# Substitutions in a minibinder against a bacterial RES domain-containing protein

The target was a bacterial RES domain-containing protein.

Target sequence: MEVFRLAREKYALPLSGKGAAIKGARWNSIGIELIYTAENRSLAMAEVAVHLTWATLPDDYVLMTIEIPNDVPFLKLTENDLPLDWKAFPHPPSTQKIGDSFVEQNKFALLFIPSVVTMGDYNVLINPYHADFKRISIKKIEKFPFDQRIFK

Starting binder sequence: SFKMAEDFFNLARILVPYVARLVAGGRDPEQVEFLLRFIAWLISYLSPEDREEILREAERRIGPEARERIEEALREQ

Computed backbone of the complex, before any changes:
Amino acid sequence: MEVFRLAREKYALPLSGKGAAIKGARWNSIGIELIYTAENRSLAMAEVAVHLTWATLPDDYVLMTIEIPNDVPFLKLTENDLPLDWKAFPHPPSTQKIGDSFVEQNKFALLFIPSVVTMGDYNVLINPYHADFKRISIKKIEKFPFDQRIFK
Amino acid sequence: SFKMAEDFFNLARILVPYVARLVAGGRDPEQVEFLLRFIAWLISYLSPEDREEILREAERRIGPEARERIEEALREQ
């Protein structure tokens, strides 16, 4: 299967969860490494776009296509499995506990989680400590064509 | 390229309802303004027909002022 990530070019390699560990994110506490991907290209782009500002508009984003063997073990959660406040902004501790537990239990390499950006779409979170992580690879990197017209 | 236009169309279709949720929630007007200008940039690569589809969705889901803001941003680009 393929999953997608829009990232700054200088941080595209190696595939890593260290960035998420620095400040935490919706599905991980500070210090927990977790790799955030999207099940489709448009979702990967949308998730970055909704956090952009004029001050943070970069020109060096790349779209990463990540290949995952179909037999990599996964857990899938639906909205019914999530706490009622899972979409809250700022993100709640309840969702961070779910991701932290997924990493710490280390039973699965992948966690499929509903997107807060697009109803019905999924993020695919990758546990970099799982034994199957070595089987996950970057297949393709494409330059995302930002244009100065956005600033105007 | 045709793949860029397809990606930008799909991205605009995701962002319109997202902006509608921000507006309905009374959230961050600076982010709304940026995203409307970003949508304008995305649709500037589309055919006139696809561009109009996004503008109609913006008007329906967000409101006529949002459509006007996107159209203004298109003229400025």
């Amino acid at each position: 299967m393929e999953v997608f990530r829009l990232a700054r070019e200088k941080y595209a390699l190696p595939l890593s969860g260290k960035g998420a560990a620095i400040k935490g994110a919706r599905w991980n506490s500070i210090g927990i490494e977790l790799i955030y991907t999207a099940e489709n290209r448009s979702l990967a782009m949308a998730e970055v776009a909704v956090h952009l500002t004029w001050a943070t508009l970069p020109d060096d984003y790349v779209l990463m296509t990540i290949e995952i063997p179909n037999d990599v073990p996964f857990l899938k959660l639906t909205e019914n499995d999530l706490p009622l406040d899972w979409k809250a902004f700022p993100h709640p501790p309840s969702t961070q506990k779910i991701g932290d537990s997924f990493v710490e239990q280390n039973k699965f390499a992948l966690l499929f989680i509903p997107s807060v950006v697009t109803m019905g779409d999924y993020n695919v979170l990758i546990n970099p400590y799982h034994a199957d992580f070595k089987r996950i690879s970057i297949k393709k990197i494409e330059k995302f064509p930002f244009d100065q017209r956005i600033f105007k | 390229s045709f793949k860029m236009a397809e990606d930008f169309f799909n991205l605009a279709r995701i962002l319109v309802p997202y902006v509608a949720r921000l507006v309905a929630g009374g959230r961050d007007p600076e982010q709304v303004e940026f995203l409307l200008r970003f949508i304008a940039w995305l649709i500037s690569y589309l055919s006139p027909e696809d561009r109009e589809e996004i503008l109609r969705e913006a008007e329906r889901r967000i409101g006529p002022e949002a459509r006007e803001r996107i159209e203004e941003a298109l003229r400025e680009q």

All structures and binding outcomes described here were computed, and none was measured.

## 1. L to W at position 11

The substitution of L to W at position 11, in the binder's first helix, was predicted to impair binding severely. The leucine had rested against target M45 and A46, whereas the tryptophan mutant could not be placed reliably on the target. The indole was probably too bulky for this site. The starting design remained the running best.

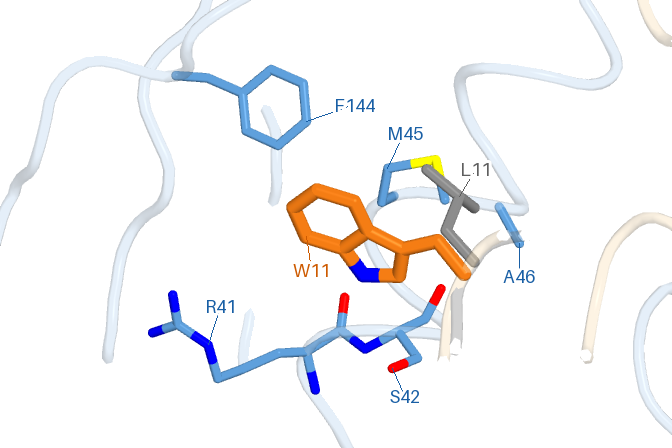
L to W at position 11, with the old side chain in gray, the new one in orange, and target residues including M45 and A46 in blue. Dashes in these pictures mark polar contacts in a single prediction; only those that persist from model to model count as bonds in the text.

## 2. L to Y at position 35

Changing L to Y at position 35, in the second helix, left the mutant behind in the prediction. Leucine had only grazed target A49 and V50, while tyrosine lay against V50 and hydrogen-bonded to its backbone. However, binder Q31 lost its own bond to that backbone, and binder L15 and Y18 lost contact with target A49 and V117, respectively. Despite gains elsewhere, the larger ring seemed to displace more useful interactions than it supplied.

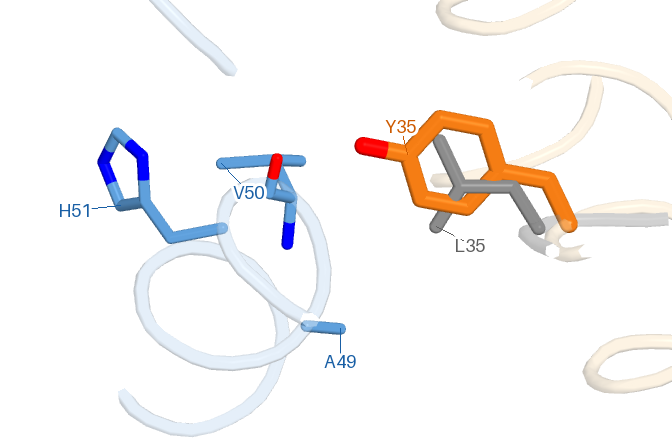
L to Y at position 35, with target A49, V50 and H51.

## 3. M to F at position 4

With M to F at position 4, in the loop preceding the first helix, the mutant came out ahead in the prediction and became the running best. Methionine had contacted target P145, and phenylalanine reached both P145 and M45, plausibly because a rigid ring covered this nonpolar patch more fully. Elsewhere, binder K3 gained a salt bridge to target E142, binder F8 met target P145, and binder W41 hydrogen-bonded to target D147.

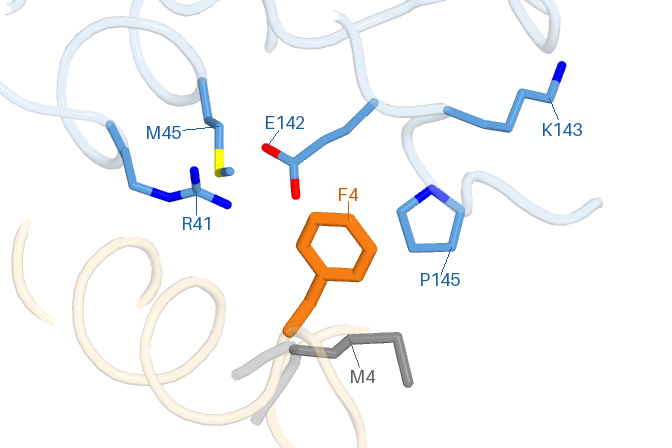
M to F at position 4, with target residues including M45, E142 and P145.

## 4. F to L at position 8

The substitution of F to L at position 8, in the first helix, fell far behind the running best in the prediction. The ring had lain against target F144 and P145, but leucine kept no consistent contact, and the recently gained bonds to target E142 and D147 disappeared. Hydrophobicity alone was apparently insufficient without the reach of the aromatic ring.

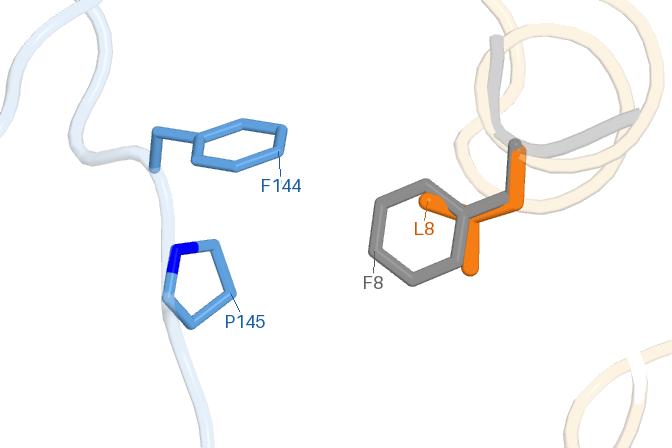
F to L at position 8, with target F144 and P145.

## 5. D to E at position 7

Lengthening D to E at position 7, in the first helix, was predicted to impair binding. Glutamate preserved the salt bridge to target R41 and the contact with target M45, and added a backbone hydrogen bond with target S42, while binder F8 lost contact with target P145. The extra methylene may have shifted the helix, although the contacts did not clearly explain the result.

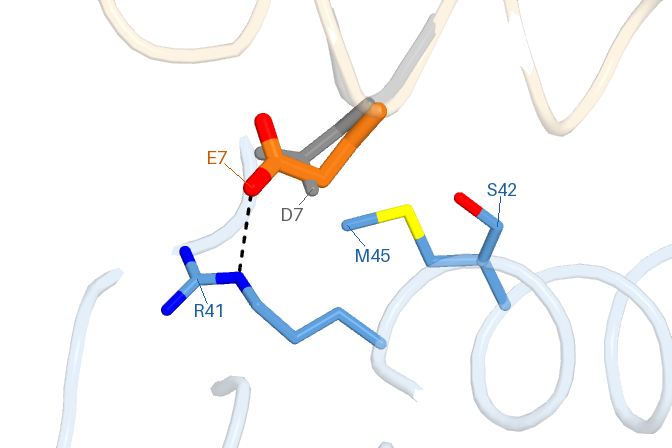
D to E at position 7, with target R41, S42 and M45.

## 6. N to Q at position 10

Changing N to Q at position 10, in the first helix, left predicted binding essentially unchanged, and the substitution was not kept. Both amides merely brushed target S42, suggesting a peripheral position.

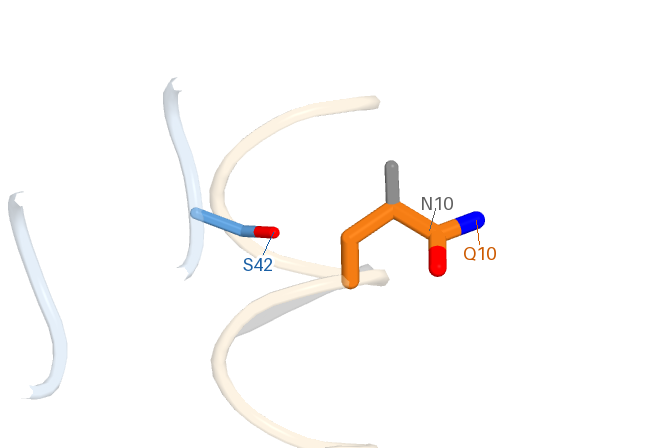
N to Q at position 10, with target S42.

## 7. R to W at position 37

The mutant carrying R to W at position 37, in the second helix, came out behind in the prediction. Arginine had contacted target W54 and K152 and hydrogen-bonded to the K152 backbone. Tryptophan kept W54 and reached target I150 but gave up K152. Binder F34, F38 and W41 also lost contact with target I150, A49 and P145, respectively. A flexible hydrogen-bond donor seemed to suit this site better than a broad ring that unsettled its neighbours.

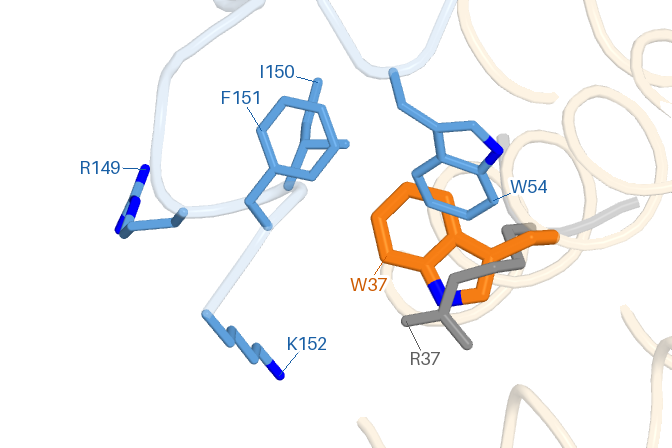
R to W at position 37, with target residues including W54, I150 and K152.

## 8. F to L at position 34

After the substitution of F to L at position 34, in the second helix, the prediction was about level with the running best, which was retained. Leucine preserved the contacts with target L52, T53, W54 and F151, though not I150. Binder F38 gained contact with target L52, perhaps compensating, while binder W41 and Y45 lost their hydrogen bonds to target D147. An aromatic ring appeared dispensable here.

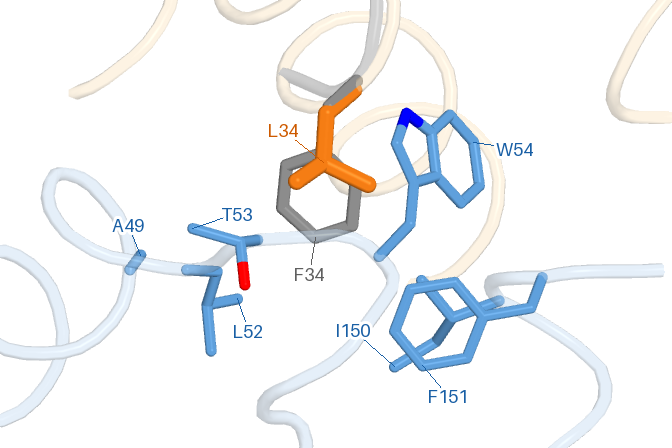
F to L at position 34, with target residues including L52, W54, I150 and F151.

## 9. S to E at position 44

Changing S to E at position 44, in the second helix, was predicted to impair binding. Serine had made marginal contact with target R149, yet glutamate formed no lasting interaction despite its complementary charge. Binder W41 lost its bond to target D147 and its contact with target R149, and binder R37 no longer rested against target K152. Simply placing an acid near an arginine did not produce a salt bridge.

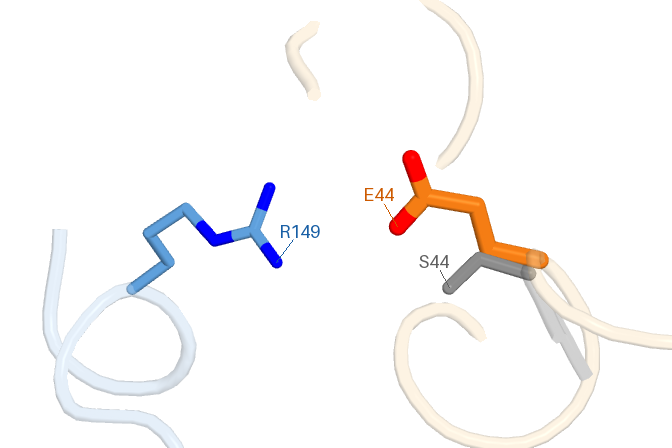
S to E at position 44, with target R149.

## 10. Q to E at position 31

The substitution of Q to E at position 31, in the second helix, put the mutant behind in the prediction. Glutamine had hydrogen-bonded to the backbone of target V50, a residue that glutamate hardly reached. The likely reason was that an amide can donate a hydrogen bond to a backbone carbonyl, whereas a similarly shaped carboxylate cannot.

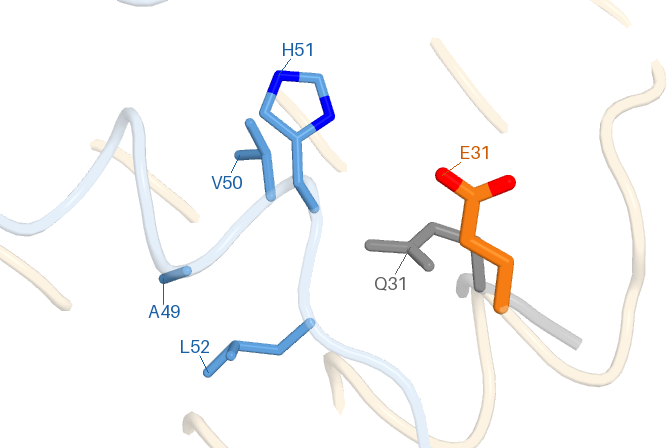
Q to E at position 31, with target A49, V50, H51 and L52.

## 11. F to M at position 34

With F to M at position 34, predicted binding stayed about the same, and the running best kept its phenylalanine. Methionine held target W54 and F151 but relinquished L52, T53 and I150. Binder F38 again picked up target L52, and binder F4 reached target F144. Together with the leucine mutant, this suggested tolerance for differently shaped hydrophobic side chains.

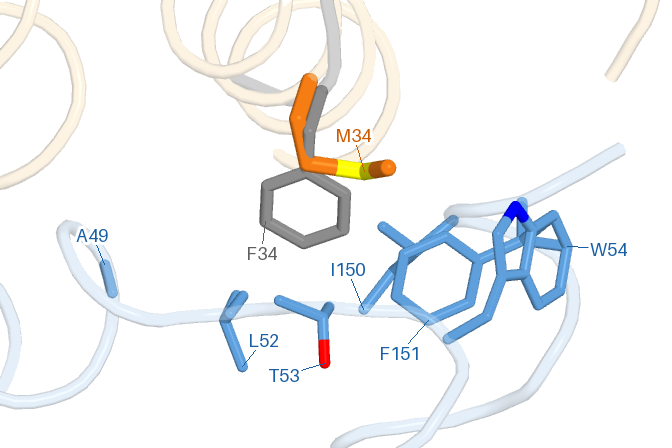
F to M at position 34, with target residues including L52, W54 and F151.

## 12. L to V at position 42

Shortening L to V at position 42, in the second helix, was predicted to improve binding, and this mutant, which also carried F4, became the running best. Neither side chain contacted the target consistently, so the effect was presumably indirect. Binder K3 settled against target E142, binder D7 gained a backbone hydrogen bond with target S42, and binder F8 exchanged target P145 for M45. The smaller residue may have adjusted how the binder's helices sat together.

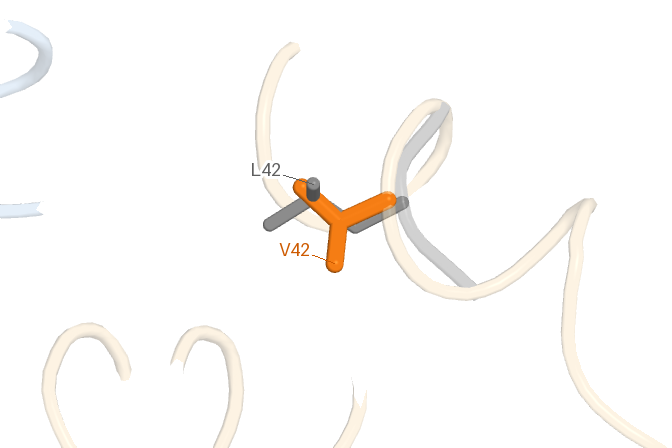
L to V at position 42, with no target residue near enough to be drawn.

## 13. N to Q at position 10

The substitution of N to Q at position 10, now made alongside V42, had no appreciable effect on predicted binding and was not carried forward. Either amide again only skimmed target S42. Binder R37 lost contact with target I150 at no evident cost.

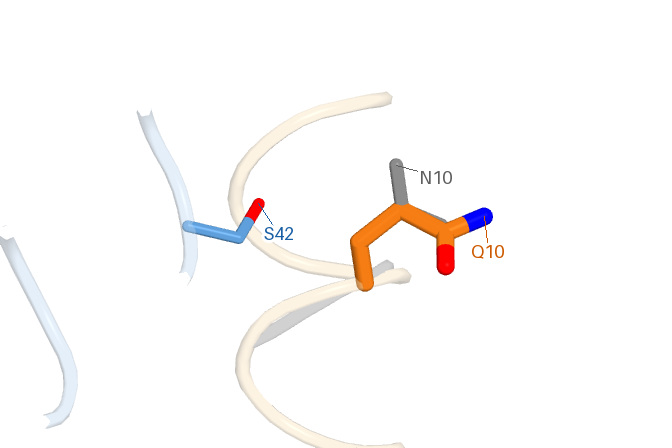
N to Q at position 10, beside target S42.

## 14. R to L at position 21

The mutant with R to L at position 21, in the first helix, came out roughly even in the prediction and did not replace the running best. Arginine had hydrogen-bonded to the backbone of target V117, whereas leucine made no persistent contact. That bond apparently contributed little, perhaps because water could satisfy the same backbone group.

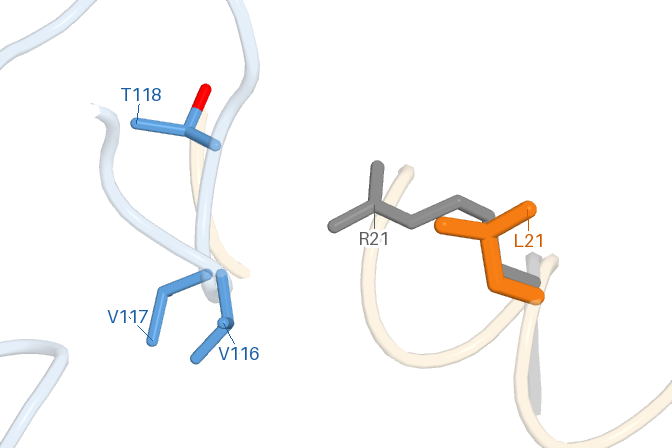
R to L at position 21, with target V116, V117 and T118.

## 15. E to R at position 33

Reversing the charge with E to R at position 33, in the second helix, made little difference to predicted binding, so glutamate stayed. Both residues leaned against target W54, suggesting that this contact relied on their aliphatic portions more than on their charge.

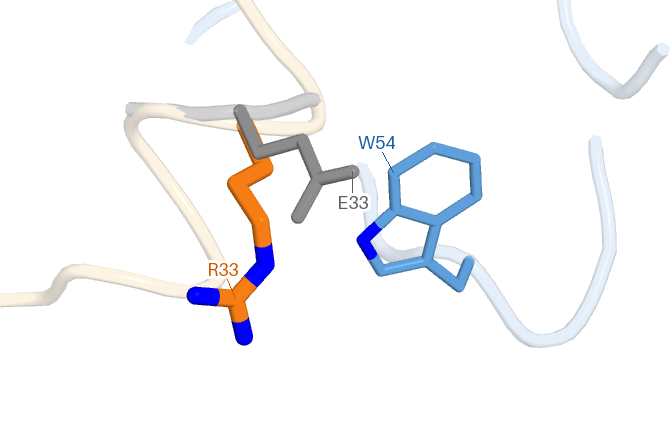
E to R at position 33, with target W54.

## 16. F to Y at position 38

Changing F to Y at position 38, in the second helix, was predicted to impair binding greatly. Phenylalanine had nestled among target A49, L52, F146 and I150, of which tyrosine retained only A49 and F146. Binder R37 also lost target I150, and binder W41 lost its bond to target D147 and its contact with target R149. The added hydroxyl probably found neither room nor a polar partner in this hydrophobic pocket.

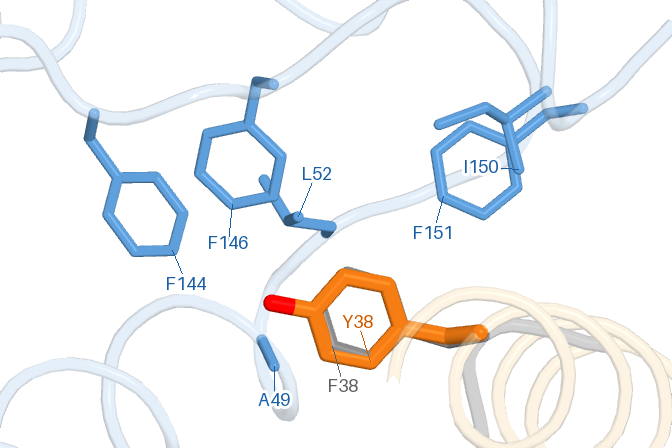
F to Y at position 38, with target residues including A49, L52, F146 and I150.

## The final design and the target's preferences

The best design overall combined M to F at position 4 with L to V at position 42. It came out far ahead of the starting design in the prediction, with a confidently modelled interface.

Final binder sequence: SFKFAEDFFNLARILVPYVARLVAGGRDPEQVEFLLRFIAWVISYLSPEDREEILREAERRIGPEARERIEEALREQ

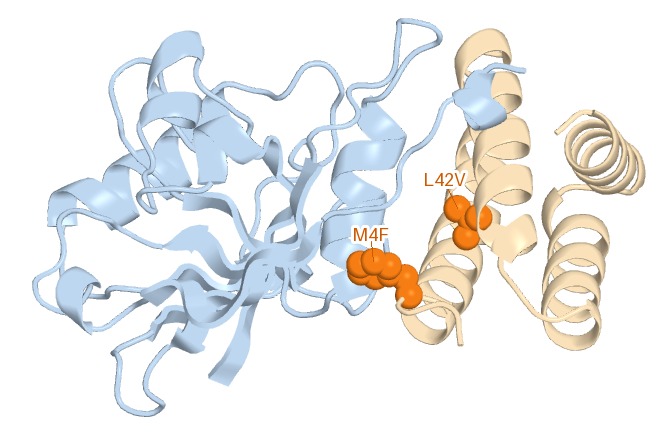
The whole final complex, with the target in pale blue, the binder in pale orange, and side chains that differ from the start as orange spheres.

The predictions favored a closely fitted hydrophobic face. Phenylalanines at binder positions 4 and 8 covered the target patch of M45, F144 and P145, leucine at 11 fitted against target M45 and A46, and phenylalanine at 38 filled the pocket around target A49 and F146. Binder I14, L15, Y18, W41 and Y45 extended the interface but were never substituted. Among polar residues, the predictions preferred aspartate at 7 opposite target R41, with glutamine at 31 and arginine at 37 bonding to the target backbone. Away from direct contact, they favored valine over leucine at 42.

Binder positions 10, 21 and 33 tolerated the substitutions tried, and 34 accepted leucine or methionine. The predictions disfavored bulky rings at 11, 35 and 37, glutamate at 7, 31 and 44, a smaller aliphatic residue at 8, and a hydroxyl on the ring at 38.